# Reading a nanobody interface on FRAS1-related extracellular matrix protein 1

The target is FRAS1-related extracellular matrix protein 1 from Percomorphaceae, possibly a single domain of it: MWNTEDCREQKPFICYEDHVILINESRTWEEALYYCRHHHHDLVTITNLDDQRWVQEKTKNATTPFVWTGLRYTCTLGFWFWVSDEVVRYKNWASPEQVNECDMSGAMETGGEHKWVKINDEKKFNFFCSK

The starting binder is a 116-residue nanobody: EVQLVESGGGLVQAGGSLRLSCAASGSISSIDFMGWYRQAPGKQRVVVASILSDGYILYSNSVKGRFTISRDNAKNTVYLQMNSLKPEDTAVYYCWLYDEDNVQYWGQGTQVTVSS

Predicted complex (target, then binder):
């Protein structure tokens, strides 16, 4: 009998210790991306409600009103994507996702319903890295 | 140099109200984000409320429904109307802003004390 929450059942050699780490330094989105790629893997990707719940719990330790995620807008093709190359299927936007500017990235609110907000990528916030 | 000046703090009984104001002065081009943090003794600063240039507002869960943030762009001023105050709201309240050049400024803080 498989126990709760310890290892993924489809792949018995893989444990569910998918770690998201909050970095309590304030950086632009691009600086945060390079930090994550240098020290960890990437800015966080959120593909489902379970991911959202894990990540949003970490916002209680943030010192900025928003926290950067791996969400990026491509002005050339006109859509949002995760920098990890995952498709944006699960969505948690605070407002319609249409943007009027090209230099936009997605951040998560540190309070309320922890929605995603489109913000100019030069703002300095804390950020989430995936491990 | 930009200066932020908070006002409106003080002592108030639980259930009471206060209105904080924060005016930005100096060589400031255009204000993008504005907001309020608070810091209780021995604790980290935490977000209270923020308001973006397009009018989007974020409240912390502890103040949602009780506090109202607003801004007056002509006066470069942000306000925090605090209603139904609780002793847990006792803190130094700091205003902050980002300008359109992404430079962040902080105020000196104003003490809010809520007595039982």
């Amino acid at each position: 009998m498989w126990n709760t929450e310890d290892c993924r059942e489809q792949k018995p050699f893989i444990c569910y210790e998918d770690h998201v780490i909050l970095i309590n330094e304030s950086r632009t989105w691009e600086e945060a991306l390079y930090y994550c790629r240098h020290h960890h893997h990437d800015l966080v990707t959120i593909t489902n409600l379970d991911d959202q719940r894990w990540v949003q719990e970490k916002t209680k330790n943030a010192t900025t009103p928003f926290v950067w995620t791996g969400l990026r807008y491509t002005c050339t093709l006109g859509f949002w994507f995760w920098v990890s190359d995952e498709v944006v299927r699960y969505k948690n936007w605070a407002s319609p996702e249409q943007v009027n500017e090209c230099d936009m990235s997605g951040a998560m609110e540190t309070g309320g319903e922890h929605k995603w907000v489109k913000i100019n990528d030069e703002k300095k916030f804390n950020f989430f890295c995936s491990k | 140099e930009v200066q932020l000046v908070e006002s409106g703090g003080g002592l108030v009984q639980a259930g009471g109200s206060l209105r904080l104001s924060c005016a930005a002065s100096g060589s400031i081009s255009s204000i993008d984000f504005m907001g309020w943090y608070r810091q209780a003794p021995g604790k980290q600063r935490v977000v209270v409320a923020s308001i973006l240039s397009d009018g989007y507002i974020l409240y912390s869960n502890s103040v949602k429904g009780r506090f109202t943030i607003s801004r007056d762009n002509a006066k470069n001023t942000v306000y925090l109307q605090m209603n139904s105050l609780k002793p847990e709201d006792t803190a130094v309240y700091y205003c902050w802003l980002y300008d359109e050049d992404n430079v962040q400024y902080w105020g000196q803080g104003t003490q809010v004390t809520v007595s039982s």

The site consists mostly of loops. On the target, Pro65, Phe66, Ile119 and Phe125 form a nonpolar patch, with Glu122, Lys123 and Lys124 on one flank and Ala94, Ser95 and Glu109 on another. Numbering is sequential along each chain and follows no antibody scheme.

Every structure and binding effect here is computed, not measured. Each step alters the working design, meaning the best so far, which at first is the starting nanobody.

## CDR1 and the surface around target Lys123

In the model, does giving the binder lysine in place of Phe33, aspartate in place of Tyr59 and tyrosine in place of Asn102 tighten or loosen the complex?

It loosens the modelled complex. Beforehand, Phe33 rests against target Phe66, Ile119, Lys123 and Phe125, Tyr59 grazes target Gly111 and Gly112, and Asn102 hydrogen-bonds to target Glu122 and Lys123. The variant cannot be placed reliably. A charge in the nonpolar patch may be costly, but the three effects cannot be separated.

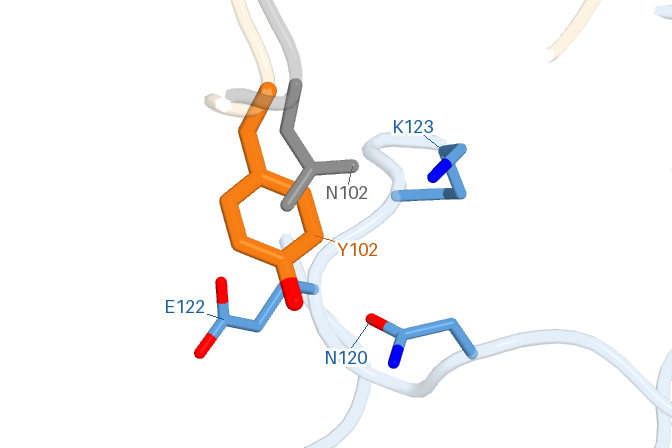
Tyrosine (orange) in place of Asn102 (gray), overlaid on the earlier pose, with target Asn120, Glu122 and Lys123 (blue). Here and below, any dashes link polar atoms that lie close in one sampled model; the text goes by what most predictions agree on, which may be fewer bonds.

Should I prioritize glutamate in place of Asp32 when choosing which binders to make?

No, deprioritize it; predicted binding falls. Asp32 forms a salt bridge with target Lys123. Glutamate keeps the charge but is one carbon longer, so reach may matter, although the variant's contacts are uncertain.

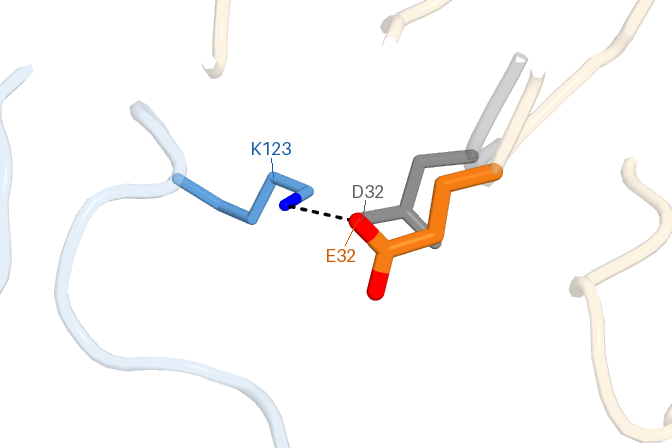
Glutamate in place of Asp32, with target Lys123.

Does tyrosine in place of Phe33 turn this into a better or a worse binder?

A worse binder, by prediction, with no dependable position on the target. Tyrosine adds only a hydroxyl, which may find no hydrogen-bond partner among target Phe66, Ile119 and Phe125.

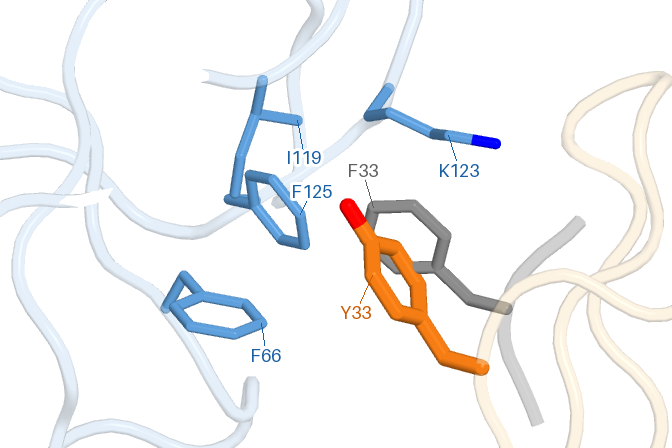
Tyrosine in place of Phe33, with target Phe66, Ile119, Lys123 and Phe125.

## The CDR2 edge

Is the complex tighter or looser when the binder has lysine in place of Ser50, methionine in place of Leu52 and tryptophan in place of Tyr56?

The computed complex is looser. Originally Ser50 brushes target Pro65, Leu52 leans on target Phe66, and Tyr56 lies against target Ala94 and Glu109, hydrogen-bonding to the latter. All three replacements are longer or bulkier, so crowding is plausible, but no trustworthy arrangement emerges to confirm it.

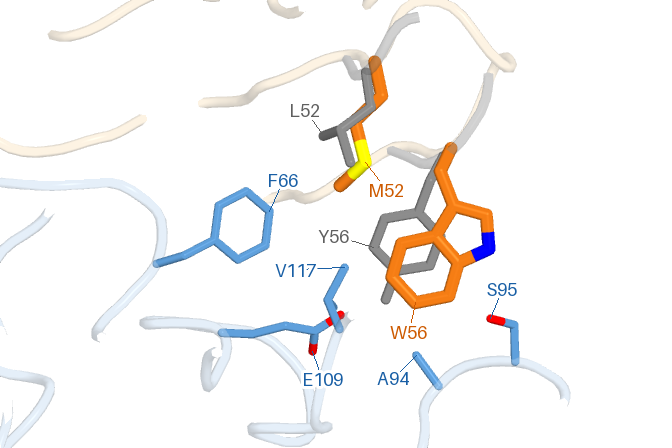
Tryptophan in place of Tyr56 and methionine in place of Leu52, overlaid on the earlier pose, with target Phe66, Ala94 and Glu109.

Does a binder with methionine in place of Asp32, lysine in place of Leu58 and phenylalanine in place of Tyr59 deserve priority?

No; binding is expected to fall. Methionine cannot keep the salt bridge to target Lys123, and lysine brings a charge where Leu58 meets target Pro65, Phe66, Glu109 and Gly111. Either could hurt, though the new contacts are unresolved and no change is isolated.

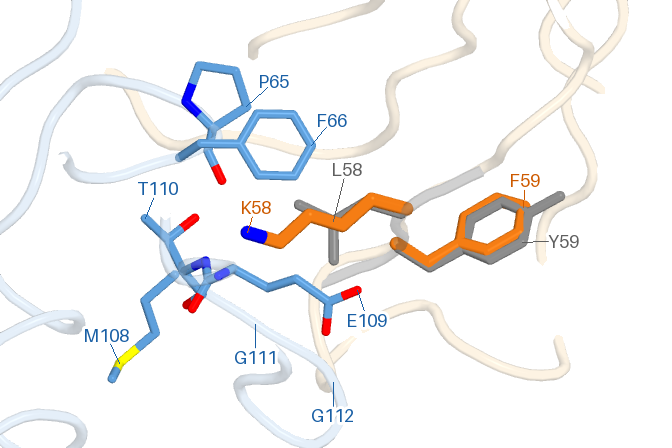
Lysine in place of Leu58 and phenylalanine in place of Tyr59, overlaid on the earlier pose, with target Pro65, Phe66, Glu109 and Gly111.

Is the binder better or worse with proline in place of Tyr56, alanine in place of Leu58 and phenylalanine in place of Tyr59?

Worse, according to the model, which cannot settle on a placement. Alanine removes much of the surface that Leu58 offers target Pro65 and Phe66, while proline restricts the CDR2 backbone. Both are possible causes.

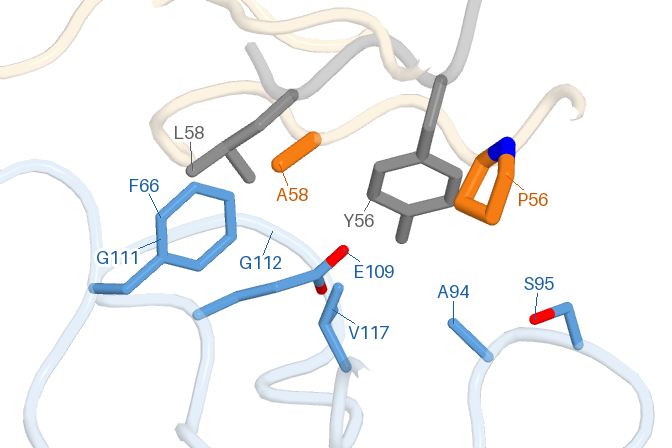
Proline in place of Tyr56 and alanine in place of Leu58, with target Phe66, Ala94, Glu109 and Gly111.

## The nonpolar patch

Does asparagine in place of the binder's Phe33 tighten or loosen the complex?

It loosens the predicted complex and leaves its geometry uncertain. A small polar amide is probably a poor substitute for a ring lying against target Phe66, Ile119 and Phe125. Like tyrosine, it suggests that added polarity is unwelcome here.

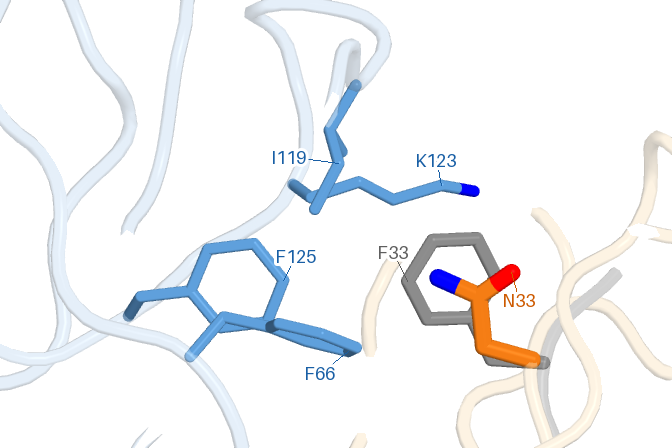
Asparagine in place of Phe33, with target Phe66, Ile119, Lys123 and Phe125.

Should I prioritize a binder with lysine in place of Trp96?

No; computed binding falls, and the starting nanobody remains the working design. Trp96, in CDR3, sits against target Pro65, and aromatic faces generally pair well with proline rings. A flexible, charged lysine probably cannot supply that surface, though its own contacts cannot be established.

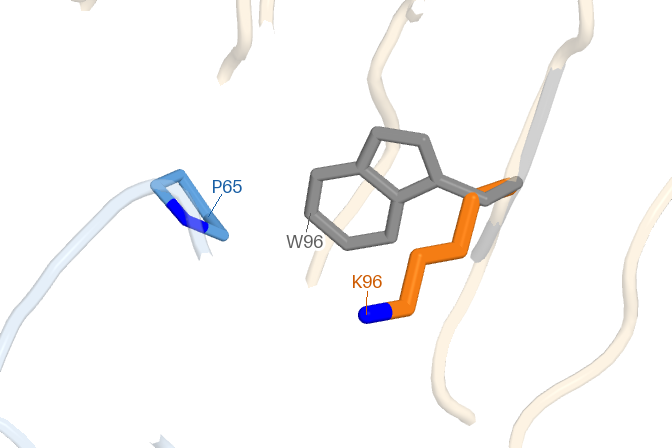
Lysine in place of Trp96, overlaid on the earlier pose, with target Pro65.

## The CDR2 and CDR3 flanks

Does leucine in place of Tyr56 make a better or a worse binder?

A far better binder in the prediction, and it becomes the working design. Leucine gives up tyrosine's contacts with target Ala94 and Glu109, including the hydrogen bond, and settles against target Ser95. Binder Leu58 also loses touch with Glu109. A compact nonpolar side chain may fit this edge more easily, although the contacts alone do not explain so large a gain.

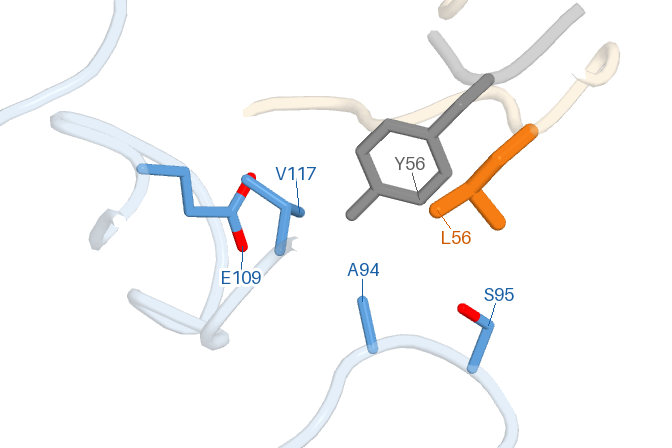
Leucine in place of Tyr56, with target Ala94, Ser95, Glu109 and Val117.

In the model, does serine in place of the binder's Tyr98 tighten or loosen the complex?

It loosens the modelled complex greatly. Tyr98 lies against target Lys123 and Phe125 and hydrogen-bonds to the backbone of target Lys124. The variant has no reliable placement, but serine is probably too short to do either job, despite keeping a hydroxyl.

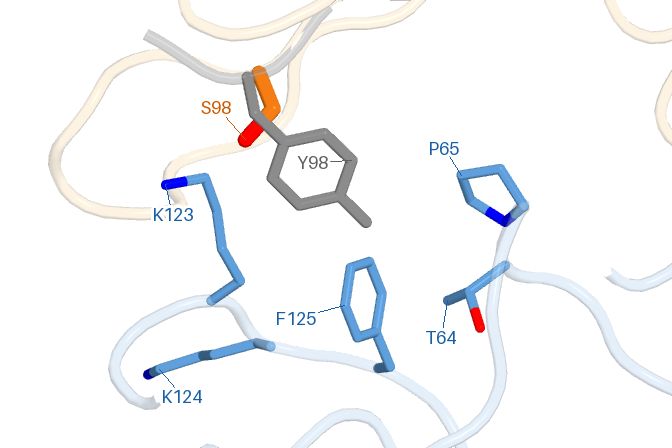
Serine in place of Tyr98, overlaid on the earlier pose, with target Pro65, Lys123, Lys124 and Phe125.

Is a binder with arginine in place of Leu56, leucine in place of Ile57 and glycine in place of Gln104 worth prioritizing?

No; predicted binding falls sharply. Leu56 contacts target Ser95, whereas Ile57 has no lasting partner and Gln104 only skims target Pro65 and Lys124. That makes the long, charged arginine a natural suspect, but the new geometry is unclear and the other changes may contribute.

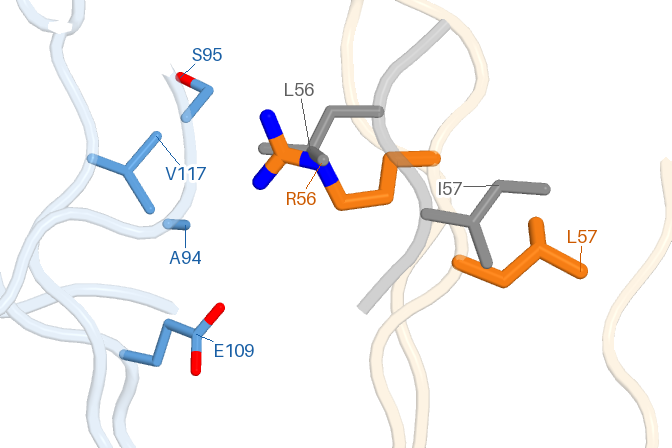
Arginine in place of Leu56 and leucine in place of Ile57, with target Ala94, Ser95 and Glu109.

Does lysine in place of Asp99 leave the binder better or worse?

Worse, by computation, so Asp99 stays. The aspartate lightly touches target Lys123, while lysine finds no steady partner. Binder Asn102 loses its packing against target Glu122 and Lys123 and its hydrogen bond to Lys123. It gains contact with target Lys124, and binder Leu58 regains target Glu109. Reversing a charge near Lys123 may unsettle CDR3.

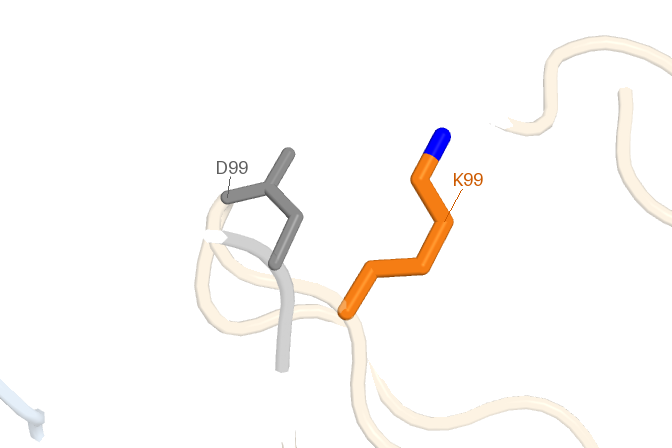
Lysine in place of Asp99, with no target residue near enough to draw.

Does proline in place of the binder's Gln104 tighten or loosen the complex?

It tightens the predicted complex and joins Leu56 in the working design. Glutamine's glancing contacts with target Pro65 and Lys124 give way to no consistent contact, so the interface does not explain the gain. Proline may help hold CDR3 in a suitable shape.

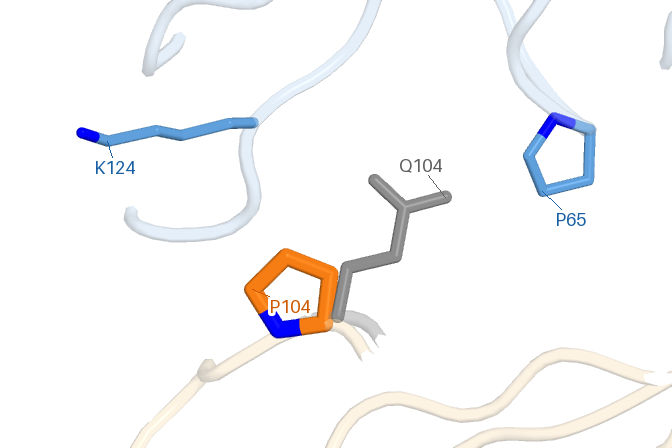
Proline in place of Gln104, with target Pro65 and Lys124.

## Where CDR1 and CDR3 meet the target

Should I prioritize leucine in place of Phe33 when choosing binders?

Yes; predicted binding rises, and the change is kept. In the working design Phe33 touches target Phe66, Lys123 and Phe125. Leucine retains only Lys123, against which binder Asp32 now also rests. Unlike tyrosine and asparagine, both tried on the starting design, leucine adds no polar group, and its smaller size may let its neighbour settle closer.

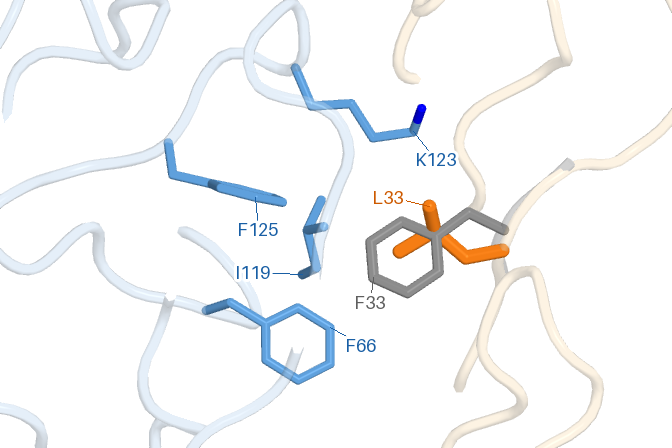
Leucine in place of Phe33, with target Phe66, Ile119, Lys123 and Phe125.

Do alanine in place of Met34, histidine in place of Asn102 and asparagine in place of Val103 make a better or a worse binder?

A better binder in the model, and all three carry forward. His102 keeps asparagine's contacts with target Glu122 and Lys123, adds a hydrogen bond to Glu122 and reaches target Asn120. Positions 34 and 103 have no stable target contact before or after. Elsewhere, binder Leu33 gains target Ile119, and binder Gln44 loses a hydrogen bond to target Asn61. Histidine's polar ring plausibly suits this charged loop, but the credit belongs to the set.

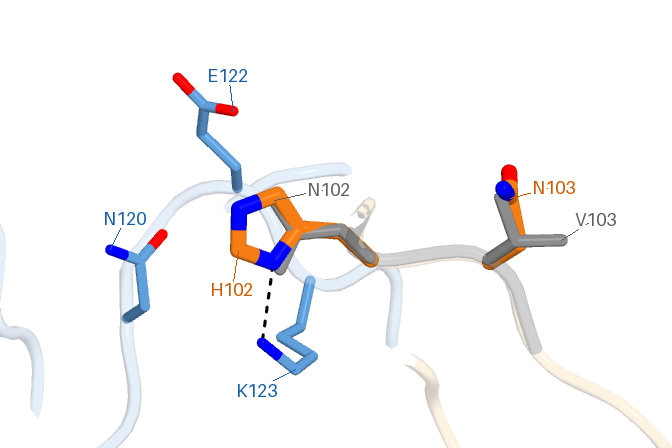
Histidine in place of Asn102 and asparagine in place of Val103, with target Asn120, Glu122 and Lys123.

Is the complex tighter or looser with leucine in place of the binder's Trp96?

The computed complex is much looser, so Trp96 stays. Tryptophan by now covers target Pro65 and Phe66, while leucine reaches only Pro65. Binder Leu33 trades target Ile119 for Phe66 and Phe125, binder His102 loses target Asn120, and binder Trp106 loses Pro65. A new hydrogen bond from binder Tyr37 to the backbone of target Thr64 evidently does not compensate. The broad ring may set the position of the surrounding interface.

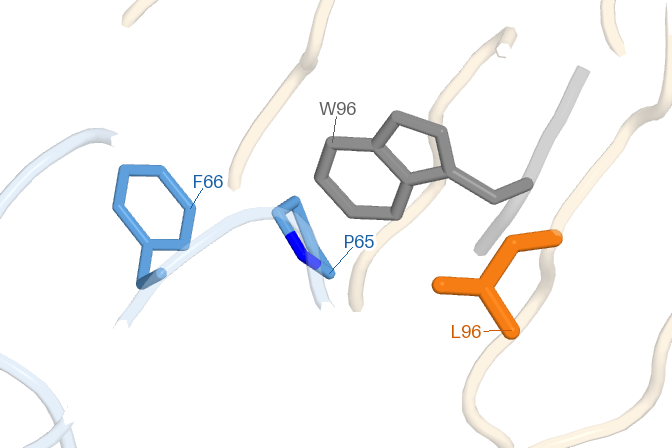
Leucine in place of Trp96, with target Pro65 and Phe66.

## The whole interface

The best design overall carries Leu33, Ala34, Leu56, His102, Asn103 and Pro104: EVQLVESGGGLVQAGGSLRLSCAASGSISSIDLAGWYRQAPGKQRVVVASILSDGLILYSNSVKGRFTISRDNAKNTVYLQMNSLKPEDTAVYYCWLYDEDHNPYWGQGTQVTVSS

It is predicted to bind far better than the starting nanobody, and its interface is modelled with confidence.

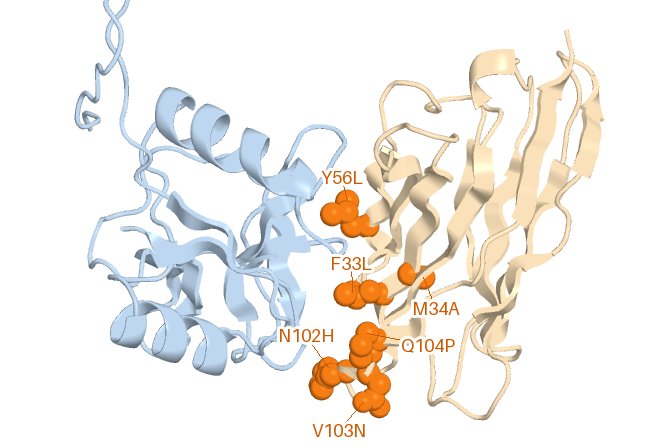
The final complex, with the target pale blue, the binder pale orange and the side chains that differ from the start as orange spheres.

The predictions favor large aromatic side chains at two binder positions: Trp96 against target Pro65 and Phe66, and Tyr98 against target Pro65, Lys123 and Phe125, with a hydrogen bond to the Lys124 backbone. At positions 33 and 56 they prefer leucine to the original rings, with Leu33 meeting target Ile119 and Lys123 and Leu56 meeting target Ser95. Binder Leu52 adds contact with target Phe66 and Val117, and binder Leu58 with target Glu109.

Along the target's charged loop, the favored design has a short acid, Asp32, paired with target Lys123, and a polar ring, His102, hydrogen-bonded to target Glu122 and Lys123, although histidine is tested only alongside other changes. Proline at binder position 104 appears to help indirectly. In the framework, Val47 and Trp106 touch target Gly111 and Pro65 respectively, and Lys64 forms a salt bridge with target Glu113.

The predictions argue against polar side chains at binder position 33, a longer acid at 32, lysine at 99, and giving up the rings at 96 or 98. Every variant that introduces lysine or arginine is also predicted to bind less well, though most of them carry other changes too.